# Side-chain replacements in a minibinder against an SCP2 domain-containing protein

The target is an SCP2 domain-containing protein from Acidithiobacillus thiooxidans.

Target sequence: MDRFLSIPWMEAYAAHCSADESLAVALKGFNASIEYGWLDKDHPNIYLTLVNGLPQDISETPPQKALLRVHASQETWMRIHQRELSGKKAFLTQELQFRGSMLTLLKYMDPFNTTFRRMGDIPATF

Starting binder sequence: MTYEEKRERAKRYFDALEEEFLEEAKAEGVSEEEREELMRKLRRLGDEQMRILEAEEEEEEFYFN

In silico complex, binder last:
């Protein structure tokens, strides 16, 4: 069991999401890196780079590509992982802080919300 | 923070998101049809945020009464 948003955790999570055919279709055309981070911990940010919605790179080093950033407190990440709080609701209440293209967020909101739900499929420590 | 202060903060937040979206849609040359569709999505999200705040206020009033 790996720490939430560690490299090995993200590798399992990205592989799990990419195996979902309907999610892969919904994310076609998405080309960006997503920064996942913490509001109240000193853990490094993790970056997932997607090309046509498929995982191409996982790193703790910031990429040069277009970037969407999502940050939350440990408590918020735990609630999302436990499926007690959806990614969409967390965004609406500003518990999940988003920075990046609003156009992109709106176009892909449904598949993004699904990816947050899939986080609960991969066991994690906090 | 009071309920009215939370509502004002949420309104300012969504107003800023709306302005950012419109600027991006213009710069990217998004069709009018797609822009209107996505704007409706954004406005529904703002409405949902207001419903969440209202529900939280009603819960707090119940707890104290």
């Amino acid at each position: 069991m790996d720490r939430f948003l560690s490299i090995p955790w993200m590798e399992a999570y990205a592989a799990h999401c990419s195996a979902d055919e309907s999610l892969a279709v919904a994310l076609k055309g998405f080309n960006a890196s997503i920064e996942y981070g913490w509001l109240d911990k000193d853990h490094p940010n993790i970056y997932l780079t997607l090309v046509n919605g498929l995982p191409q790179d996982i790193s703790e080093t910031p990429p040069q590509k277009a970037l969407l950033r999502v940050h939350a407190s440990q408590e918020t990440w735990m609630r999302i992982h436990q499926r007690e709080l959806s990614g969409k609701k967390a965004f609406l209440t500003q518990e999940l802080q988003f920075r990046g293209s609003m156009l992109t967020l709106l176009k892909y909101m449904d598949p993004f919300n699904t990816t947050f739900r899939r986080m609960g499929d991969i066991p994690a420590t906090f | 923070m009071t309920y009215e202060e939370k509502r004002e903060r949420a309104k300012r937040y969504f107003d800023a998101l709306e302005e950012e979206f419109l600027e991006e849609a213009k710069a990217e040359g998004v069709s009018e049809e797609e822009r209107e569709e996505l704007m409706r999505k954004l406005r529904r999200l703002g409405d949902e945020q207001m419903r969440i705040l209202e529900a939280e206020e009603e819960e707090e009033e119940f707890y104290f009464n």

All structures and binding outcomes here come from computation rather than experiment.

1. Predicted affinity for the F21L+L45Q variant goes down relative to the starting design. In the binder's first helix, L21 still meets target L103 and L106. In the second, Q45 keeps target L92 and M109 but loses K88, and binder E48 loses its salt bridge to that lysine. A polar amide may suit this largely hydrophobic patch poorly, although the smaller side chain at 21 could also contribute.

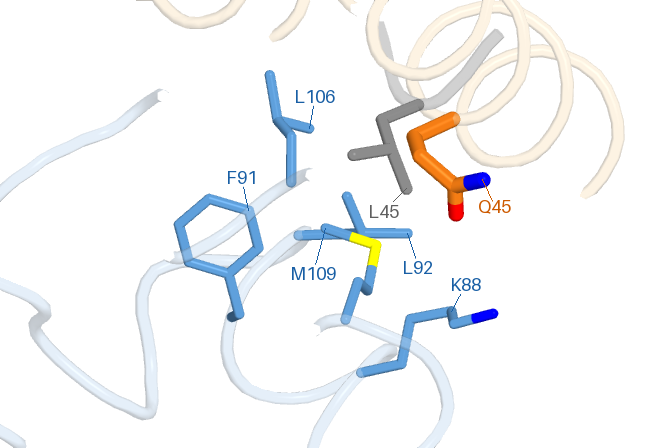
L45Q near target K88, L92 and M109, with the old side chain in gray, the new one in orange and target residues in blue. Only one of the repeated predictions is pictured each time, with dashes for its possible hydrogen bonds; some don't hold up in repeat predictions, and the text doesn't count them.

2. The L38V+E48D variant, modelled with the target, appears to be a much weaker binder. Both replacements shorten side chains in the second helix. V38 retains target L106 and K107 and adds L103, while D48 keeps the K88 salt bridge but leaves L92. Binder E28 and V30 lose target L103, and Q49 loses its hydrogen bond to the L92 backbone. New polar contacts with target K107 apparently cannot compensate.

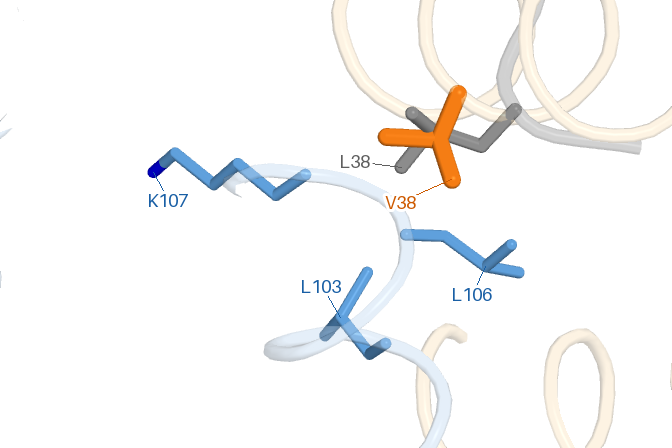
L38V beside target L103, L106 and K107.

3. With L17F+E48H, the predicted association deteriorates. In the first helix, F17 extends the leucine's contact with target M102 to F91, L105 and L106. H48 stays against target L92 but forms no salt bridge with K88. The lost charge pair or crowding by the phenyl ring could be responsible; wider contact alone does not ensure a better design.

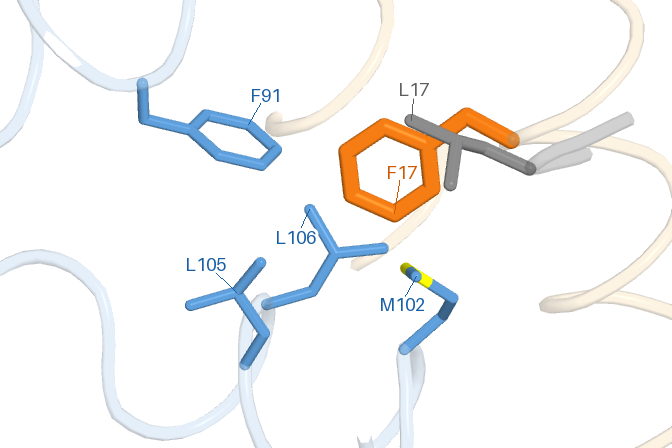
L17F among target F91, M102, L105 and L106.

4. Our model estimates that E20D+E34S diminishes binding. E20, in the first helix, rests against target M102, which the shorter aspartate only grazes. S34, in the second helix, gives up the glutamate's faint contact with target K107, and binder L45 loses M109. Reduced cover of the target's methionines may outweigh a new hydrogen bond from binder K41 to the L106 backbone.

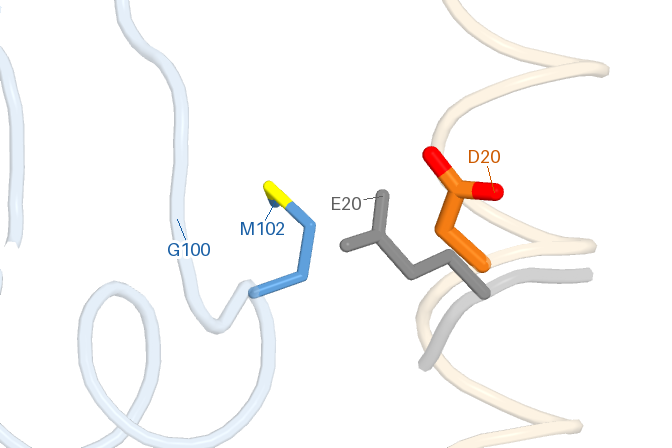
E20D next to target G100 and M102.

5. Predicted affinity for the L45I+E48D variant falls sharply. I45 retains target L92 and M109 but misses K88, while D48 loses the K88 salt bridge and scarcely reaches L92. Binder Q49 also loses its hydrogen bond to the L92 backbone, and I52 leaves target K89. Branching near the backbone at 45 and shortening at 48 probably loosen this end of the interface.

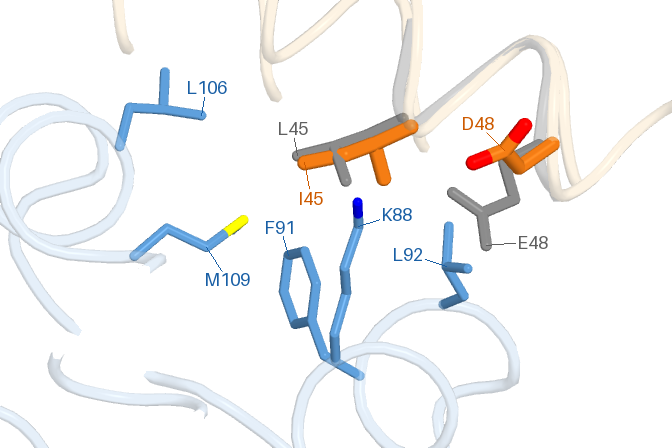
L45I+E48D near target K88, L92 and M109.

6. The E20K+K41Q variant seems about as strong a binder in the model. K20 lies against target M102 as the glutamate did, suggesting that the hydrocarbon stem matters more here than the charge. In the second helix, Q41 only brushes target L106, like the lysine before it. The starting design remains the best design so far.

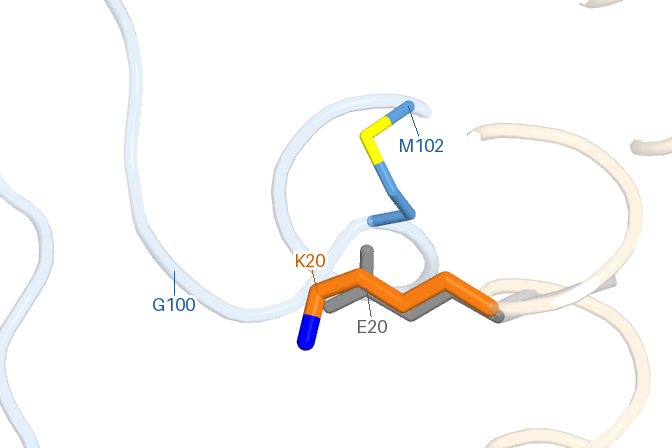
E20K next to target G100 and M102.

7. With F14I+F21D, the predicted association deteriorates severely. The binder can no longer be placed reliably, so the new contacts are unknown. These first-helix phenylalanines had covered target leucines: F14 met L92, and F21 met L103 and L106. Burying an aspartate against leucines is costly, which makes F21D a plausible, though unproven, cause.

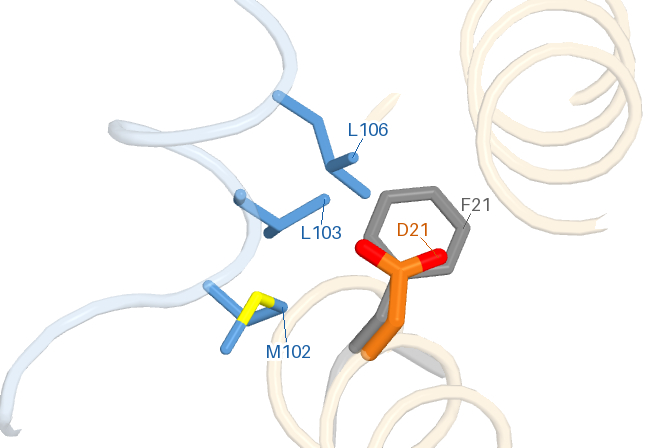
F21D near target M102, L103 and L106.

8. Our model estimates that E24Y+E48Q greatly diminishes binding, again without a dependable binding geometry. E24, in the first helix, had formed hydrogen bonds with target S101 and the backbone of M102 and L103, at the start of a target helix. Exposed backbone NH groups at such sites welcome a compact acceptor, a role tyrosine probably fills poorly. Q48 also removes the charge that paired with target K88.

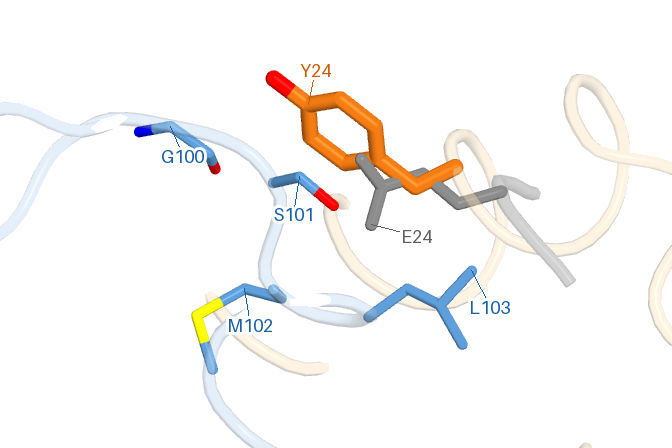
E24Y beside target S101, M102 and L103.

9. Predicted affinity for the E24N+L42Y variant drops steeply, and the arrangement of the complex is uncertain. Asparagine may be too short to reproduce the hydrogen bonds of E24. In the second helix, tyrosine may be too bulky for the space where L42 met target L106. Either could disrupt the fit.

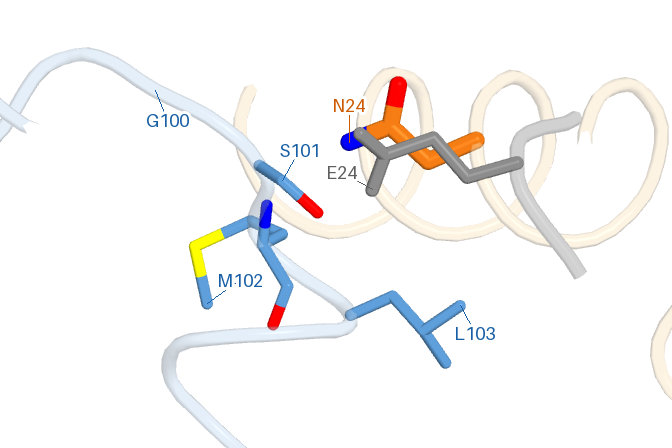
E24N beside target S101, M102 and L103.

10. The K41R+L42A variant, modelled in the complex, is seemingly no different as a binder. R41 turns a marginal contact into packing against target L106 and hydrogen bonds to the backbone of L106 and K107. A42 still touches L106, and binder E34 gains a salt bridge with K107. These gains may offset the smaller side chain at 42, but the variant is not carried forward.

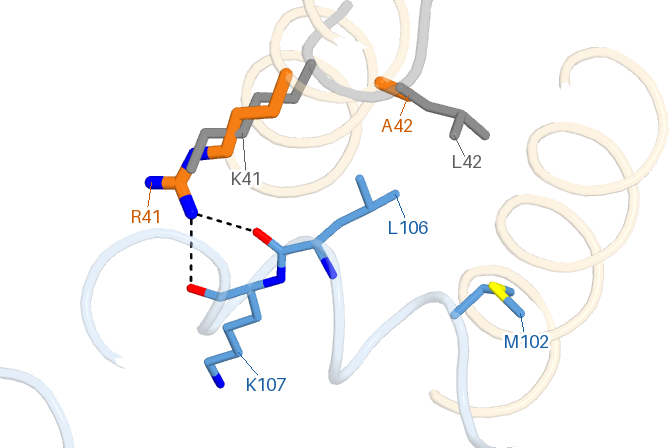
K41R+L42A near target M102, L106 and K107.

11. With Y13Q+Q49A, the predicted association improves. In the first helix, Q13 preserves the tyrosine's contact with target Q94 and adds a hydrogen bond to it. In the second, A49 gives up the hydrogen bond to the target L92 backbone but still touches that residue. Binder K41 also bonds to the L106 backbone. The amide pairing and alanine's preference for helices may both help. This becomes the best design so far.

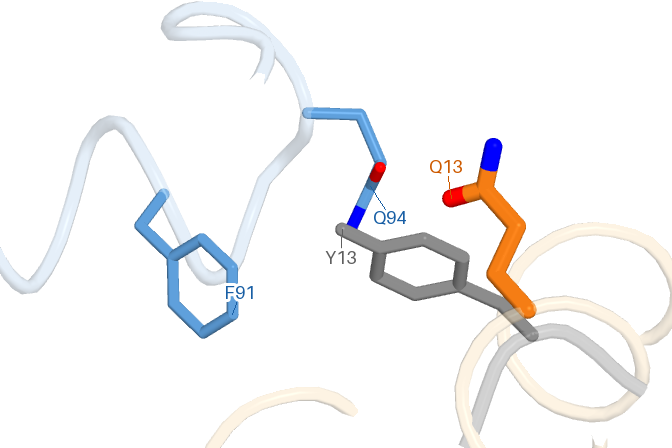
Y13Q near target F91 and Q94.

12. Our model estimates that F14I+E48Q diminishes binding relative to this new design. F14 had only light contact with target F91 and L92, and I14 has no persistent target contact. Q48 keeps L92 but loses the K88 salt bridge, while binder Q13 no longer lies against target Q94. Both the smaller hydrophobe and the missing charge are plausible costs.

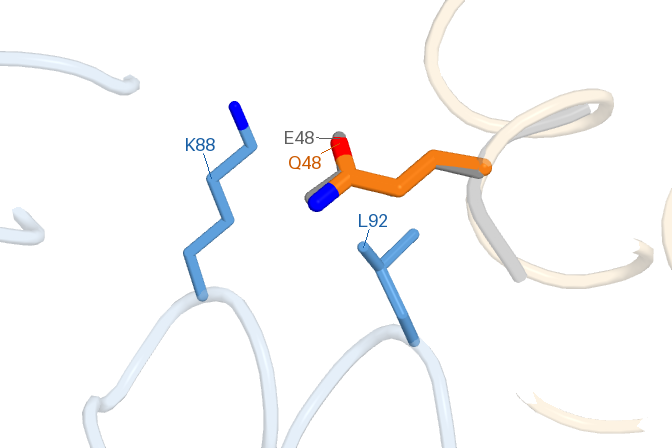
E48Q beside target K88 and L92.

13. Predicted affinity for the K41Y+A49L variant goes up. K41 had offered a hydrogen bond to the target L106 backbone; Y41 instead lies across L106, M109 and D110 and hydrogen-bonds to D110. A ring with a polar tip seems well matched to this mixed surface. L49 puts a larger hydrophobe against target L92. Binder Q13 switches its hydrogen bond from target Q94 to the L92 backbone, and E34 pairs with K107, although L45 loses M109. Both replacements join the best design so far.

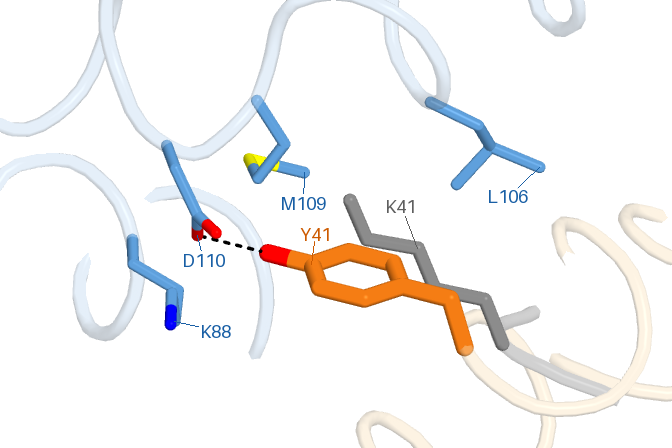
K41Y among target L106, M109 and D110.

14. The Y41R+L45I variant is modelled as a far weaker binder. R41 bonds to the backbone of target L106 and K107 but abandons the ring's packing and its hydrogen bond to D110. I45 keeps target L92 and exchanges K88 for M109. Arginine was tolerated in variant 10, but there it displaced only lysine. Losing the tyrosine and reshaping position 45 may both matter.

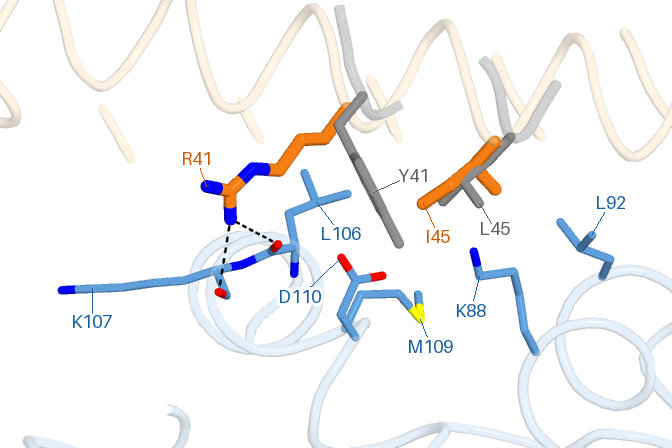
Y41R+L45I near target K88, L92, L106, K107, M109 and D110.

15. With Q13Y+L45V, the predicted association deteriorates markedly. The restored Y13 touches target L92 and Q94, and its hydrogen bond goes to the backbone of F91 rather than L92. V45 meets target K88 and L92, just as leucine did. These contacts do not explain so large a loss, though valine's smaller size and lower helix propensity might contribute.

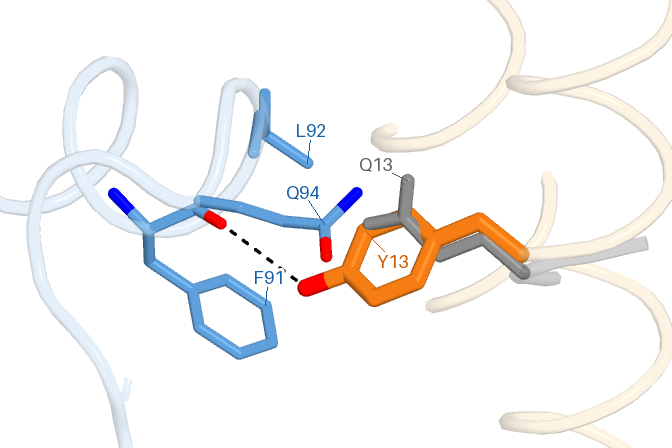
Q13Y near target F91, L92 and Q94.

16. Our model estimates that L17M+E24Q leaves binding about the same. M17 keeps target M102 and adds F91, while binder E20 loses M102 and Y41 loses L106. Q24 preserves the hydrogen bonds to target S101 and the backbone of M102 and L103. Set beside variants 8 and 9, this suggests that position 24 needs the reach and accepting oxygen of glutamate more than its charge. Neither replacement is kept.

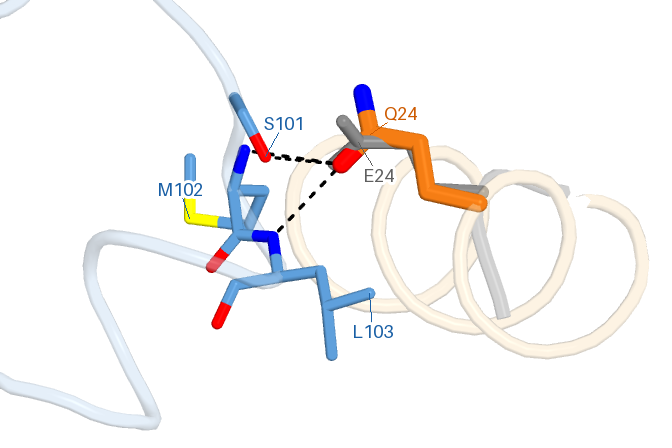
E24Q beside target S101, M102 and L103.

17. Predicted affinity for the E28K+E60H variant stays about the same. At the end of the first helix, K28 trades the glutamate's packing against target L103 for glancing contact with S101 and L103. Position 60, far along the second helix, makes no lasting target contact with either side chain. Both positions appear peripheral, and the best design so far is unchanged.

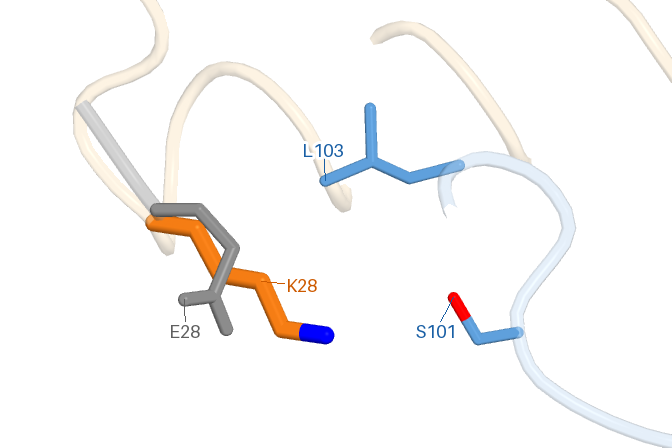
E28K near target S101 and L103.

18. The F21Q+L42F variant appears to be a much weaker binder in the model, which finds no trustworthy placement for it. Binder F21 and L42 had both met target L106, with F21 also covering L103. Glutamine makes that hydrophobic cover polar, and phenylalanine at 42 may crowd it, although their effects cannot be separated.

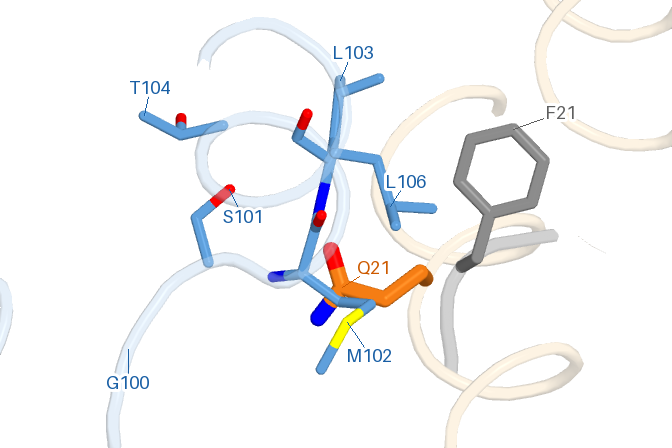
F21Q near target M102, L103 and L106, with the variant laid onto the earlier design's pose.

The best design overall is variant 13, which carries Y13Q+K41Y+Q49L relative to the start. It is predicted to bind more strongly than the starting design, with a confidently modelled interface.

Final binder sequence: MTYEEKRERAKRQFDALEEEFLEEAKAEGVSEEEREELMRYLRRLGDELMRILEAEEEEEEFYFN

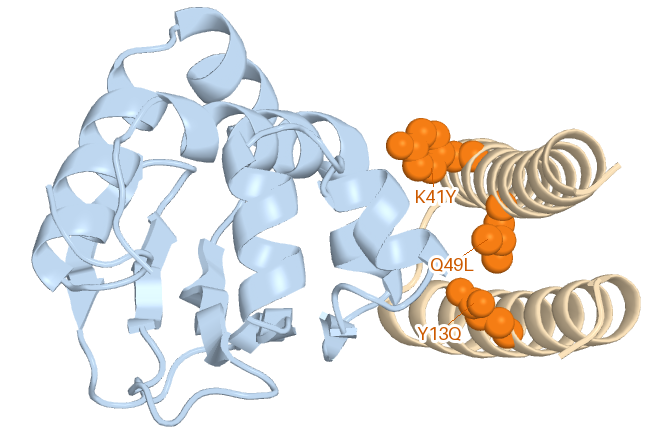
The final complex, with the target in pale blue, the binder in pale orange and side chains that differ from the start as orange spheres.

The predictions favor a binder that covers target L92, M102, L103 and L106 with well-fitted hydrophobic side chains: F14, L45 and L49 against L92, L17 against M102, F21 over L103 and L106, and L38 and L42 against L106. Around this core, they favor glutamate or glutamine at binder position 24 for target S101 and the adjoining backbone, glutamine at 13 near target L92 and Q94, and tyrosine at 41 to span target L106, M109 and D110. Binder E34 pairs with target K107. Glutamate is also preferred at 48, where it touches L92, although its salt bridge with K88 is not evident in the final model. Charge seems to matter little at binder positions 20, 28 and 60.

The predictions disfavor polar side chains at binder position 21, aromatic rings at 42, asparagine or tyrosine at 24, and aspartate at 20 or 48. Every variant that replaces L45, whether with glutamine, isoleucine or valine, also fares worse. Because the replacements come in pairs, these preferences for individual positions remain inferences.